The starting design was an 84-residue minibinder modelled against phosphopantetheine adenylyltransferase from Alkaliphilus metalliredigens.

Target sequence: MKVGIYPGSFDPITNGHIDIIKRASEIYDRVIVSVMQNPNKNPMFTLGERVALIEQIIQPYSNIEVDCFSGLLIDYAREKGAKVIIKGLRAVSDFEYELQMALMNRKLCPEVETVFLMTNSQYSYLSSSLVKEVAKFKGDVSEFVPEIVLQAMSKKS

Starting sequence: DDDDDDDLDIIITVSSNGVEIVVYYYDDDGKKIVVTVEVPPSGDDDDLLFLLKKAYERVKEQLKEDGHDDVAEIFDELFKEILS

The two are predicted to dock like this:
């Protein structure tokens, strides 16, 4: 039926991302959590590590899978037969930029829609970058990421 | 304090049909209510922010017409945070 893709770097995946995954799983027949490969970034976790962490987190869900991709998002969406690109909304998101991207994707592929799901307010400020920044200065991030992510981050110190 | 924000969900869809906002909330009896507003393109697809703001105002109006001014205020606060 409806297949949605949820793209992101997920470096690492946060409780905010998991909130969106949960909401998407209740709306769509199939959700693909799609890890972006970006060779010009300096990630905390390798692509394989990010995929492995997500694989463990999504195990309770029968309709969610993890994948990775590179290149143009809309080409990937077309290849997967996805009708929906799922994005999260946060209070500190660059929403005007996200609207521009949604407009471009619609012009390139009119059959694909962009859906913005609002996160729980407790996660409205949360990003992977913030988690990494707080952890870099030895702050406690245990409320922002799942336990398996927290353990994986501790091994990177 | 801890239940109000968890009872309101917002979904915004951008498609060839314009902008759609769906709001889910629970009424006083615990029944889940859905408000759906759709604003079609008026021949200017480049102004999605304008269409979004129009949809937002219509959602507020519908919530108030339904007798849910408190939900309309929560929606307004959340939406302004997103646009800030």
């Amino acid at each position: 039926m409806k297949v949605g893709i949820y793209p992101g770097s997920f470096d690492p995946i946060t409780n905010g991302h998991i909130d969106i995954i949960k909401r998407a799983s209740e709306i769509y027949d199939r959700v693909i959590v799609s890890v972006m490969q970006n060779p010009n970034k300096n990630p905390m976790f390798t692509l394989g590590e990010r995929v492995a962490l997500i694989e463990q987190i999504i195990q309770p869900y029968s309709n969610i899978e993890v994948d990775c991709f590179s290149g143009l998002l809309i080409d990937y969406a077309r290849e997967k037969g996805a009708k929906v690109i799922i994005k999260g909304l946060r209070a500190v998101s660059d929403f005007e930029y996200e609207l521009q991207m949604a407009l471009m994707n619609r012009k390139l592929c009119p059959e694909v829609e962009t859906v913005f799901l609002m996160t729980n307010s407790q996660y409205s400020y949360l990003s992977s970058s913030l988690v990494k920044e707080v952890a870099k200065f030895k702050g406690d991030v245990s409320e922002f990421v799942p336990e398996i992510v927290l353990q994986a981050m501790s091994k990177k110190s | 304090d801890d239940d109000d924000d968890d009872d309101l969900d917002i979904i915004i869809t951008v498609s060839s049909n314009g902008v759609e906002i769906v709001v889910y909330y629970y009424d006083d009896d615990g029944k889940k209510i859905v408000v759906t507003v759709e604003v079609p393109p008026s021949g200017d697809d480049d102004d999605l922010l304008f269409l979004l703001k129009k949809a937002y105002e219509r959602v507020k109006e519908q919530l108030k017409e339904d007798g849910h001014d408190d939900v309309a205020e929560i929606f307004d606060e959340l939406f302004k945070e997103i646009l800030s």

All structures and effects reported here were computed, not measured. Residues belong to the binder unless assigned to the target, and "the template" means the best design so far.

Strand 1 paired with a target strand, through backbone hydrogen bonds from Ile10, Ile12 and Val14 to target Met118, Phe116 and Thr114, respectively. Two helices covered a hydrophobic patch including target Leu89, Phe95, Leu99, Leu103 and Met118. Asp9 and Asp45 formed salt bridges with target Arg23 and Arg106, respectively.

## Design 1

Asp5Lys changed a loop residue without stable target contacts, and Ile11Gly removed a strand 1 side chain resting on target Leu117. The pair was predicted to diminish binding. Gly11 only grazed the target, so lost packing and a floppier strand were plausible causes.

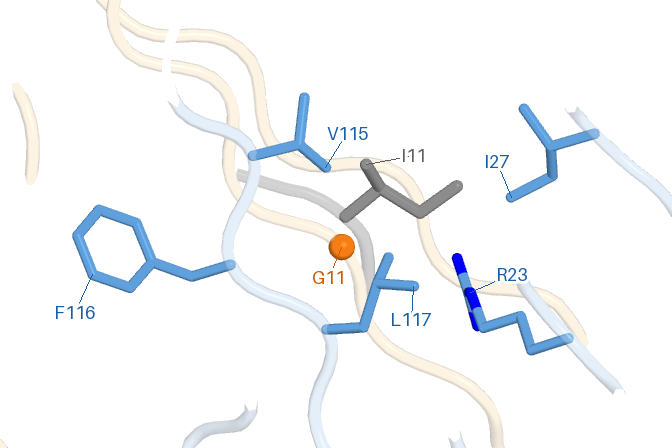
Ile11Gly near target Val115, Phe116 and Leu117, with the old side chain gray, the new orange and target residues blue. Dashes in these pictures mark polar contacts in a single prediction; only those that persist from model to model count as bonds in the text.

## Design 2

Asp9Thr replaced the strand 1 partner of target Arg23, while Glu38Leu lay off the interface in strand 3. These swaps were predicted to boost binding and entered the template. Thr9 hydrogen-bonded to target Arg23 and packed against target Leu117, and the Leu8 backbone gained hydrogen bonds. Threonine, polar yet strand-favoring, probably suited this mixed surface, although it was not tested alone.

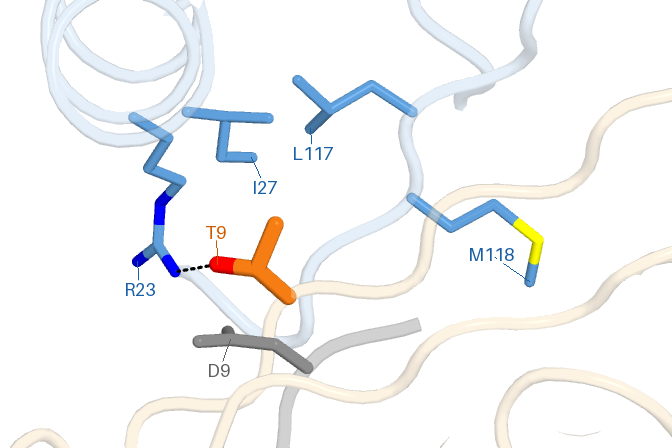
Asp9Thr beside target Arg23 and Leu117.

## Design 3

Leu8Ile altered a loop residue whose backbone bonded to target Arg23, Thr119 and Asn120. Ser16Lys (loop) and Leu49Met (helix 1) replaced residues grazing target Arg106 and Glu96, respectively. Predicted to boost binding, all three were carried forward. Met49 reached target Phe95 and Leu99 while the other two gained no contacts, suggesting that flexible methionine fitted the hydrophobic patch better.

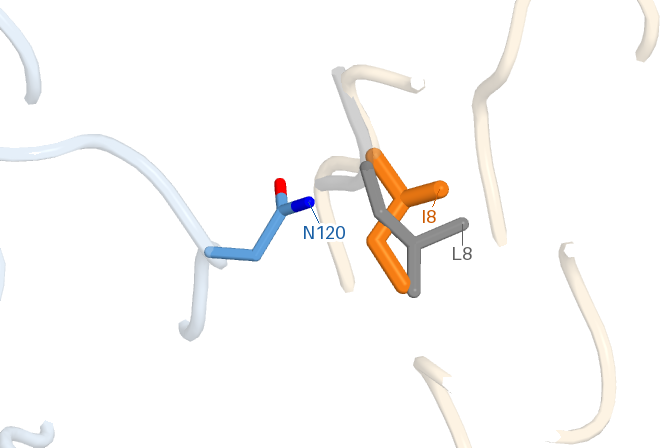
Leu8Ile beside target Asn120.

## Design 4

Leu48Met changed a helix 1 contact with target Leu99 and Leu103. In helix 2, Ile74Tyr and Leu78Phe replaced residues lying against target Asn120. This combination was predicted to diminish binding. Met48 kept its partners, but both rings left target Asn120, and Asp7 lost a salt bridge to target Arg23. Aromatic bulk may have displaced the binder's N-terminal loop.

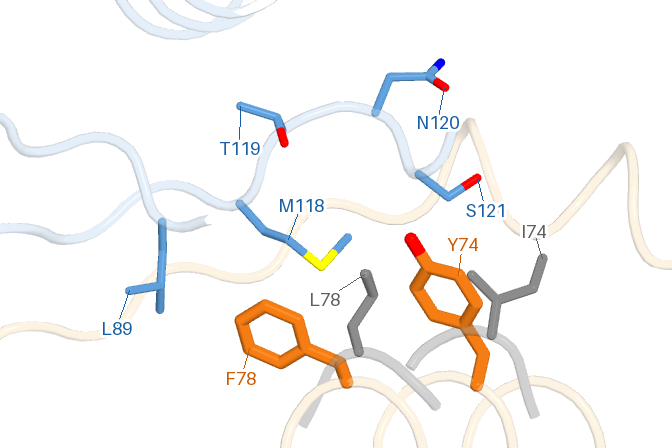
Leu78Phe and Ile74Tyr near target Leu89, Met118, Asn120 and Ser121.

## Design 5

Ile8Leu reverted the backbone-bonded loop position, Leu48Asp put a charge facing target Leu99 and Leu103, and Ile74Met changed a contact with target Asn120. Predicted binding held level, and the template stood. Asp48 and Met74 made only faint contact, which Leu8 perhaps offset by engaging target Asn120 more closely.

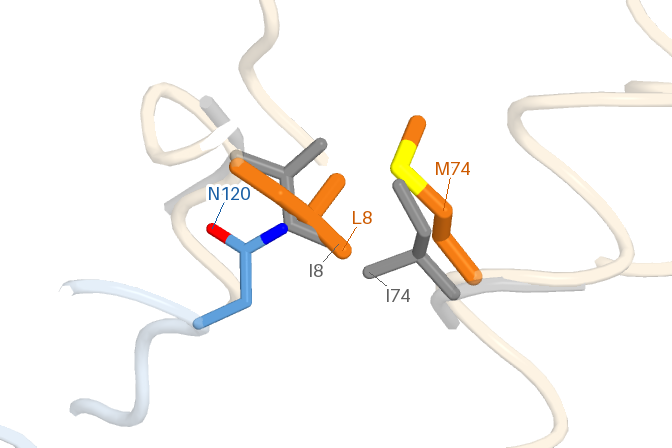
Ile8Leu and Ile74Met around target Asn120.

## Design 6

Val14Ile enlarged a strand 1 residue touching target Leu99, and Lys32Val replaced a strand 3 residue brushing target Glu26. Little change in binding was predicted, and neither swap was kept. Ile14 retained the same partner, and the contact lost at position 32 was probably too marginal to matter.

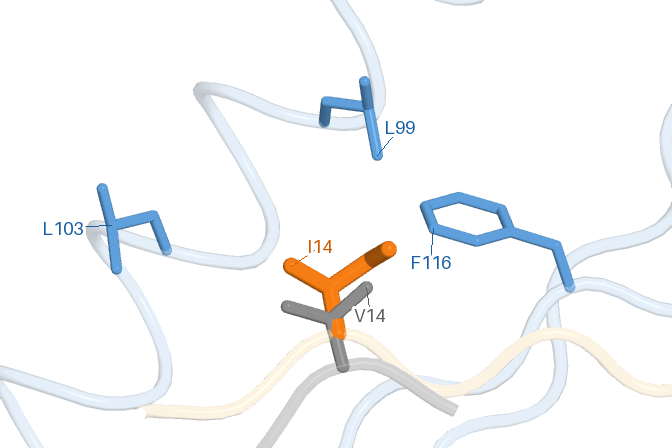
Val14Ile among target Leu99, Leu103 and Phe116.

## Design 7

In helix 2, Ile74Met and Phe79Lys replaced residues packed against target Asn120 and Met118, respectively. Predicted binding was essentially unchanged, so the template remained. Both contacts faded, but new packing by Ile12 and Ile82 may have compensated.

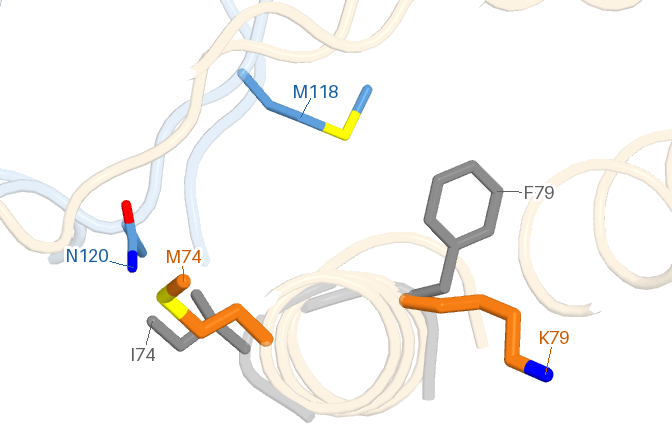
Ile74Met and Phe79Lys near target Met118 and Asn120.

## Design 8

Ile11Val trimmed a side chain spanning target Ile27, Val115 and Leu117, while Gly30Lys lay off the interface in strand 3. The design roughly matched the template in predicted binding and was set aside. Val11 held only target Leu117, so a smaller branched hydrophobe apparently sufficed.

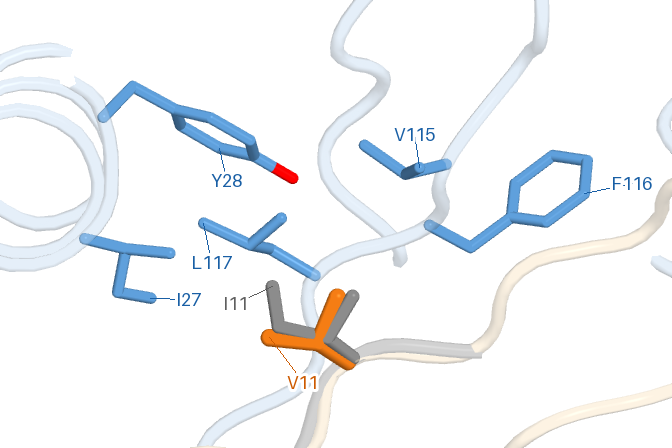
Ile11Val facing target Ile27, Val115 and Leu117.

## Design 9

Val14Ile and Leu48Ile changed two residues touching target Leu99, the latter also reaching target Leu103. Lys31Leu, in strand 3, replaced a residue with no lasting contact. Together they were predicted to boost binding, and this became the template. Ile14 moved onto target Phe116, Ile48 kept target Leu99, and helix 2 gained contacts with target Leu89, Ala91 and Phe95. Since Val14Ile had brought no gain in design 6, the benefit may have depended on its companions.

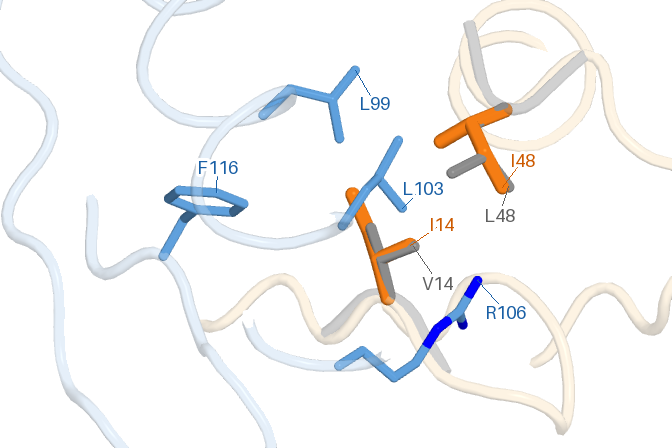
Val14Ile and Leu48Ile among target Leu99, Leu103 and Phe116.

## Design 10

Thr9Leu removed the hydroxyl bonded to target Arg23, and Lys16Tyr replaced a loop residue skimming target Arg106. The swaps were predicted to diminish binding sharply. Tyr16 reached target Pro110, but Leu9 lost both the hydrogen bond and contact with target Leu117, probably the costlier change.

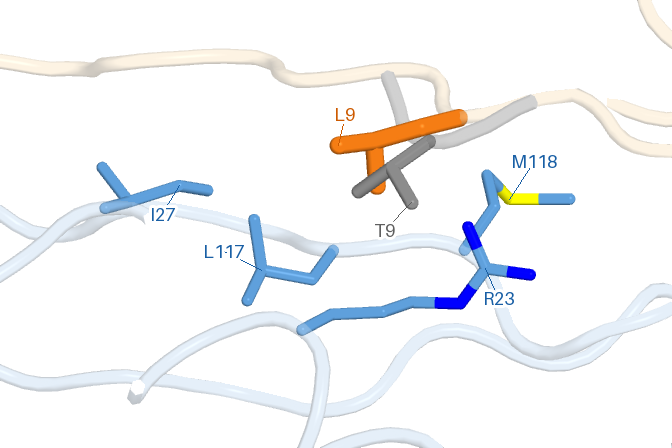
Thr9Leu beside target Arg23 and Leu117.

## Design 11

Asp7Trp replaced the loop residue salt-bridged to target Arg23, and Ile12Gln altered the strand residue paired with target Phe116. Predicted binding was greatly diminished. Trp7 lay against the arginine without balancing its charge, while Gln12 kept the backbone bond. The lost salt bridge, a polar amide in hydrophobic surroundings, or both could have been responsible.

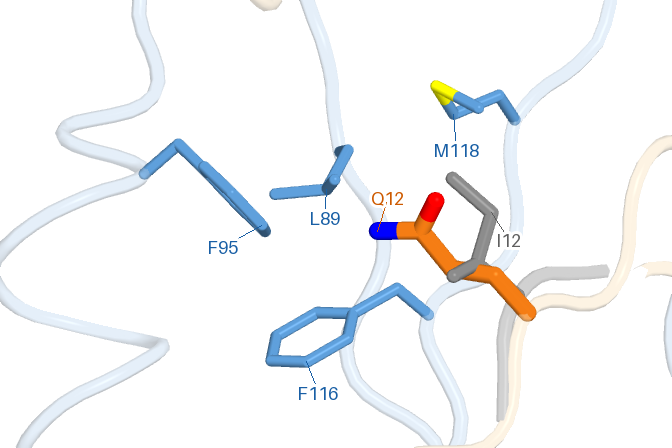
Ile12Gln among target Leu89, Phe95, Phe116 and Met118.

## Design 12

Asp7Leu and Thr9Pro replaced two polar partners of target Arg23, and Phe79Leu changed a residue now just brushing target Met118. This set was predicted to diminish binding severely. Leu7 shifted toward target Asn120, Pro9 scarcely reached the arginine, and Leu79 grazed target Leu89. The loop lost several backbone hydrogen bonds, possibly because proline distorted the start of strand 1.

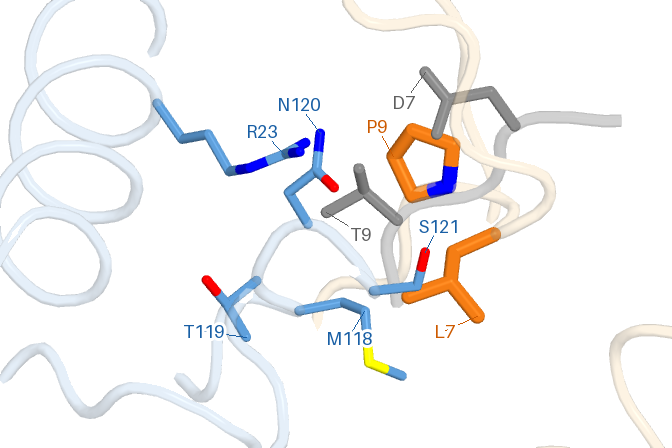
Asp7Leu and Thr9Pro near target Arg23 and Asn120, with the old binder overlaid on the new pose.

## Design 13

Ile11Trp enlarged the residue covering target Ile27, Val115 and Leu117. In helix 2, Leu78Val changed a contact with target Met118 through Asn120, and Glu81Tyr one with target Ala91. The three were predicted to diminish binding. Trp11 additionally reached target Ala24, Tyr28 and Ile86, and the others kept their partners, so the contacts did not explain the decline.

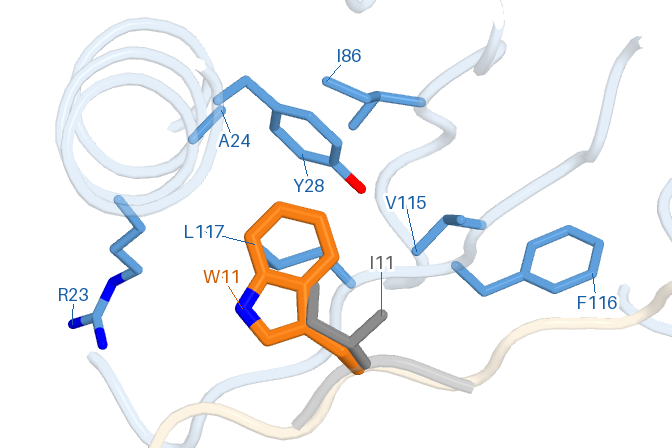
Ile11Trp among target Ala24, Tyr28, Ile86 and Leu117.

## Design 14

Along strand 1 and the following loop, Ile10Tyr, Thr13His and Ser15Gln replaced residues contacting target Met118, Val115 and Arg106, respectively. The prediction was for much diminished binding. Those contacts survived and His13 bonded to target Glu113, but helix 2 lost packing against target Leu89, Ala91 and Phe95. The larger Tyr10 may have nudged that helix away.

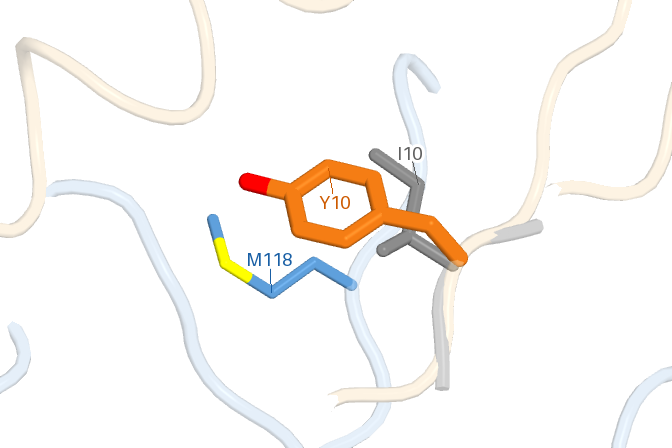
Ile10Tyr against target Met118.

## Design 15

Asp6Asn altered a loop residue bonded to target Asn120, Ile48Val shortened one touching target Leu99, and Phe79Leu changed a glancing contact with target Met118. With predicted binding about even, the template was retained. Asn6 and Val48 kept their contacts and Leu79 settled against target Met118. The bond at position 6 used the backbone, so it presumably needed no charge.

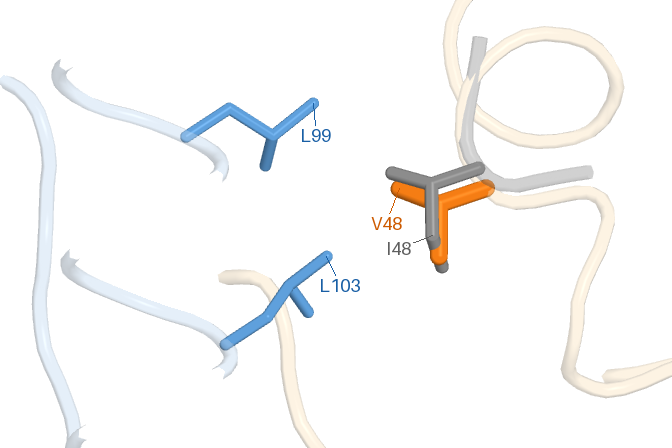
Ile48Val near target Leu99 and Leu103.

## Design 16

Ile14His replaced a contact with target Phe116, Tyr26Lys a strand 2 residue grazing target Glu26, and Leu78Met a contact with target Met118 through Asn120. They were predicted to diminish binding substantially. Although Lys26 gained a salt bridge to target Glu26, His14 shifted to target Leu103 and Met78 held only target Met118. Histidine was probably too polar for this hydrophobic patch.

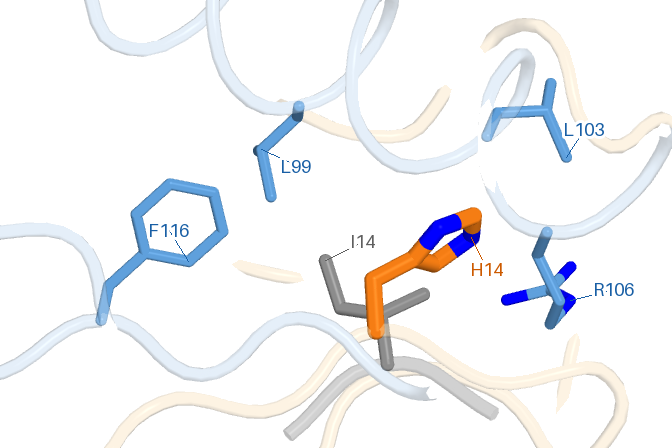
Ile14His among target Leu99, Leu103 and Phe116.

## Design 17

Asp7Tyr removed the carboxylate paired with target Arg23, and Ile10Gln changed the strand residue lying on target Met118. Predicted binding diminished steeply. Gln10 kept its contacts and Tyr7 rested on the arginine, but Ile8 and Thr9 lost their hydrogen bonds to it. Disruption of this network likely contributed, as may glutamine's polarity beside methionine.

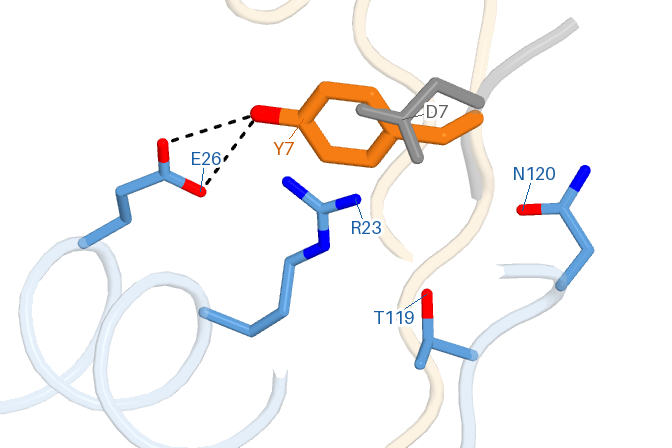
Asp7Tyr near target Arg23 and Asn120.

## Final design and target preferences

Design 9 was the best overall, with predicted binding far above the start and a confidently modelled interface. It carried Leu8Ile, Asp9Thr, Val14Ile, Ser16Lys, Lys31Leu, Glu38Leu, Leu48Ile and Leu49Met.

Final sequence: DDDDDDDITIIITISKNGVEIVVYYYDDDGLKIVVTVLVPPSGDDDDIMFLLKKAYERVKEQLKEDGHDDVAEIFDELFKEILS

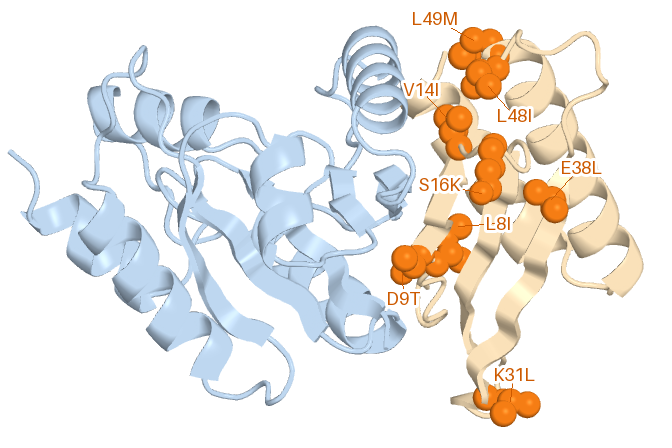
The final complex, with the target pale blue, the binder pale orange and side chains differing from the start as orange spheres.

The predictions favored a strand paired with target Phe116 and Met118, bearing branched hydrophobes at positions 10, 11, 12 and 14. At target Arg23, they favored an acid at position 7 and threonine at 9, with the loop backbone also bonding to target Thr119 and Asn120. Ile48, Met49 and Leu52 covered target Phe95 and Leu99, while Leu78, Ile82 and Leu83 supplied aliphatic packing around target Met118. Positions 48 and 79 tolerated varied side chains.

Designs fared worse with glycine or tryptophan at 11, polar residues at 10, 12 or 14, or replacements for Asp7, Thr9 or Leu78, even when new contacts appeared. Because every design combined swaps, these preferences for individual positions remained inferences.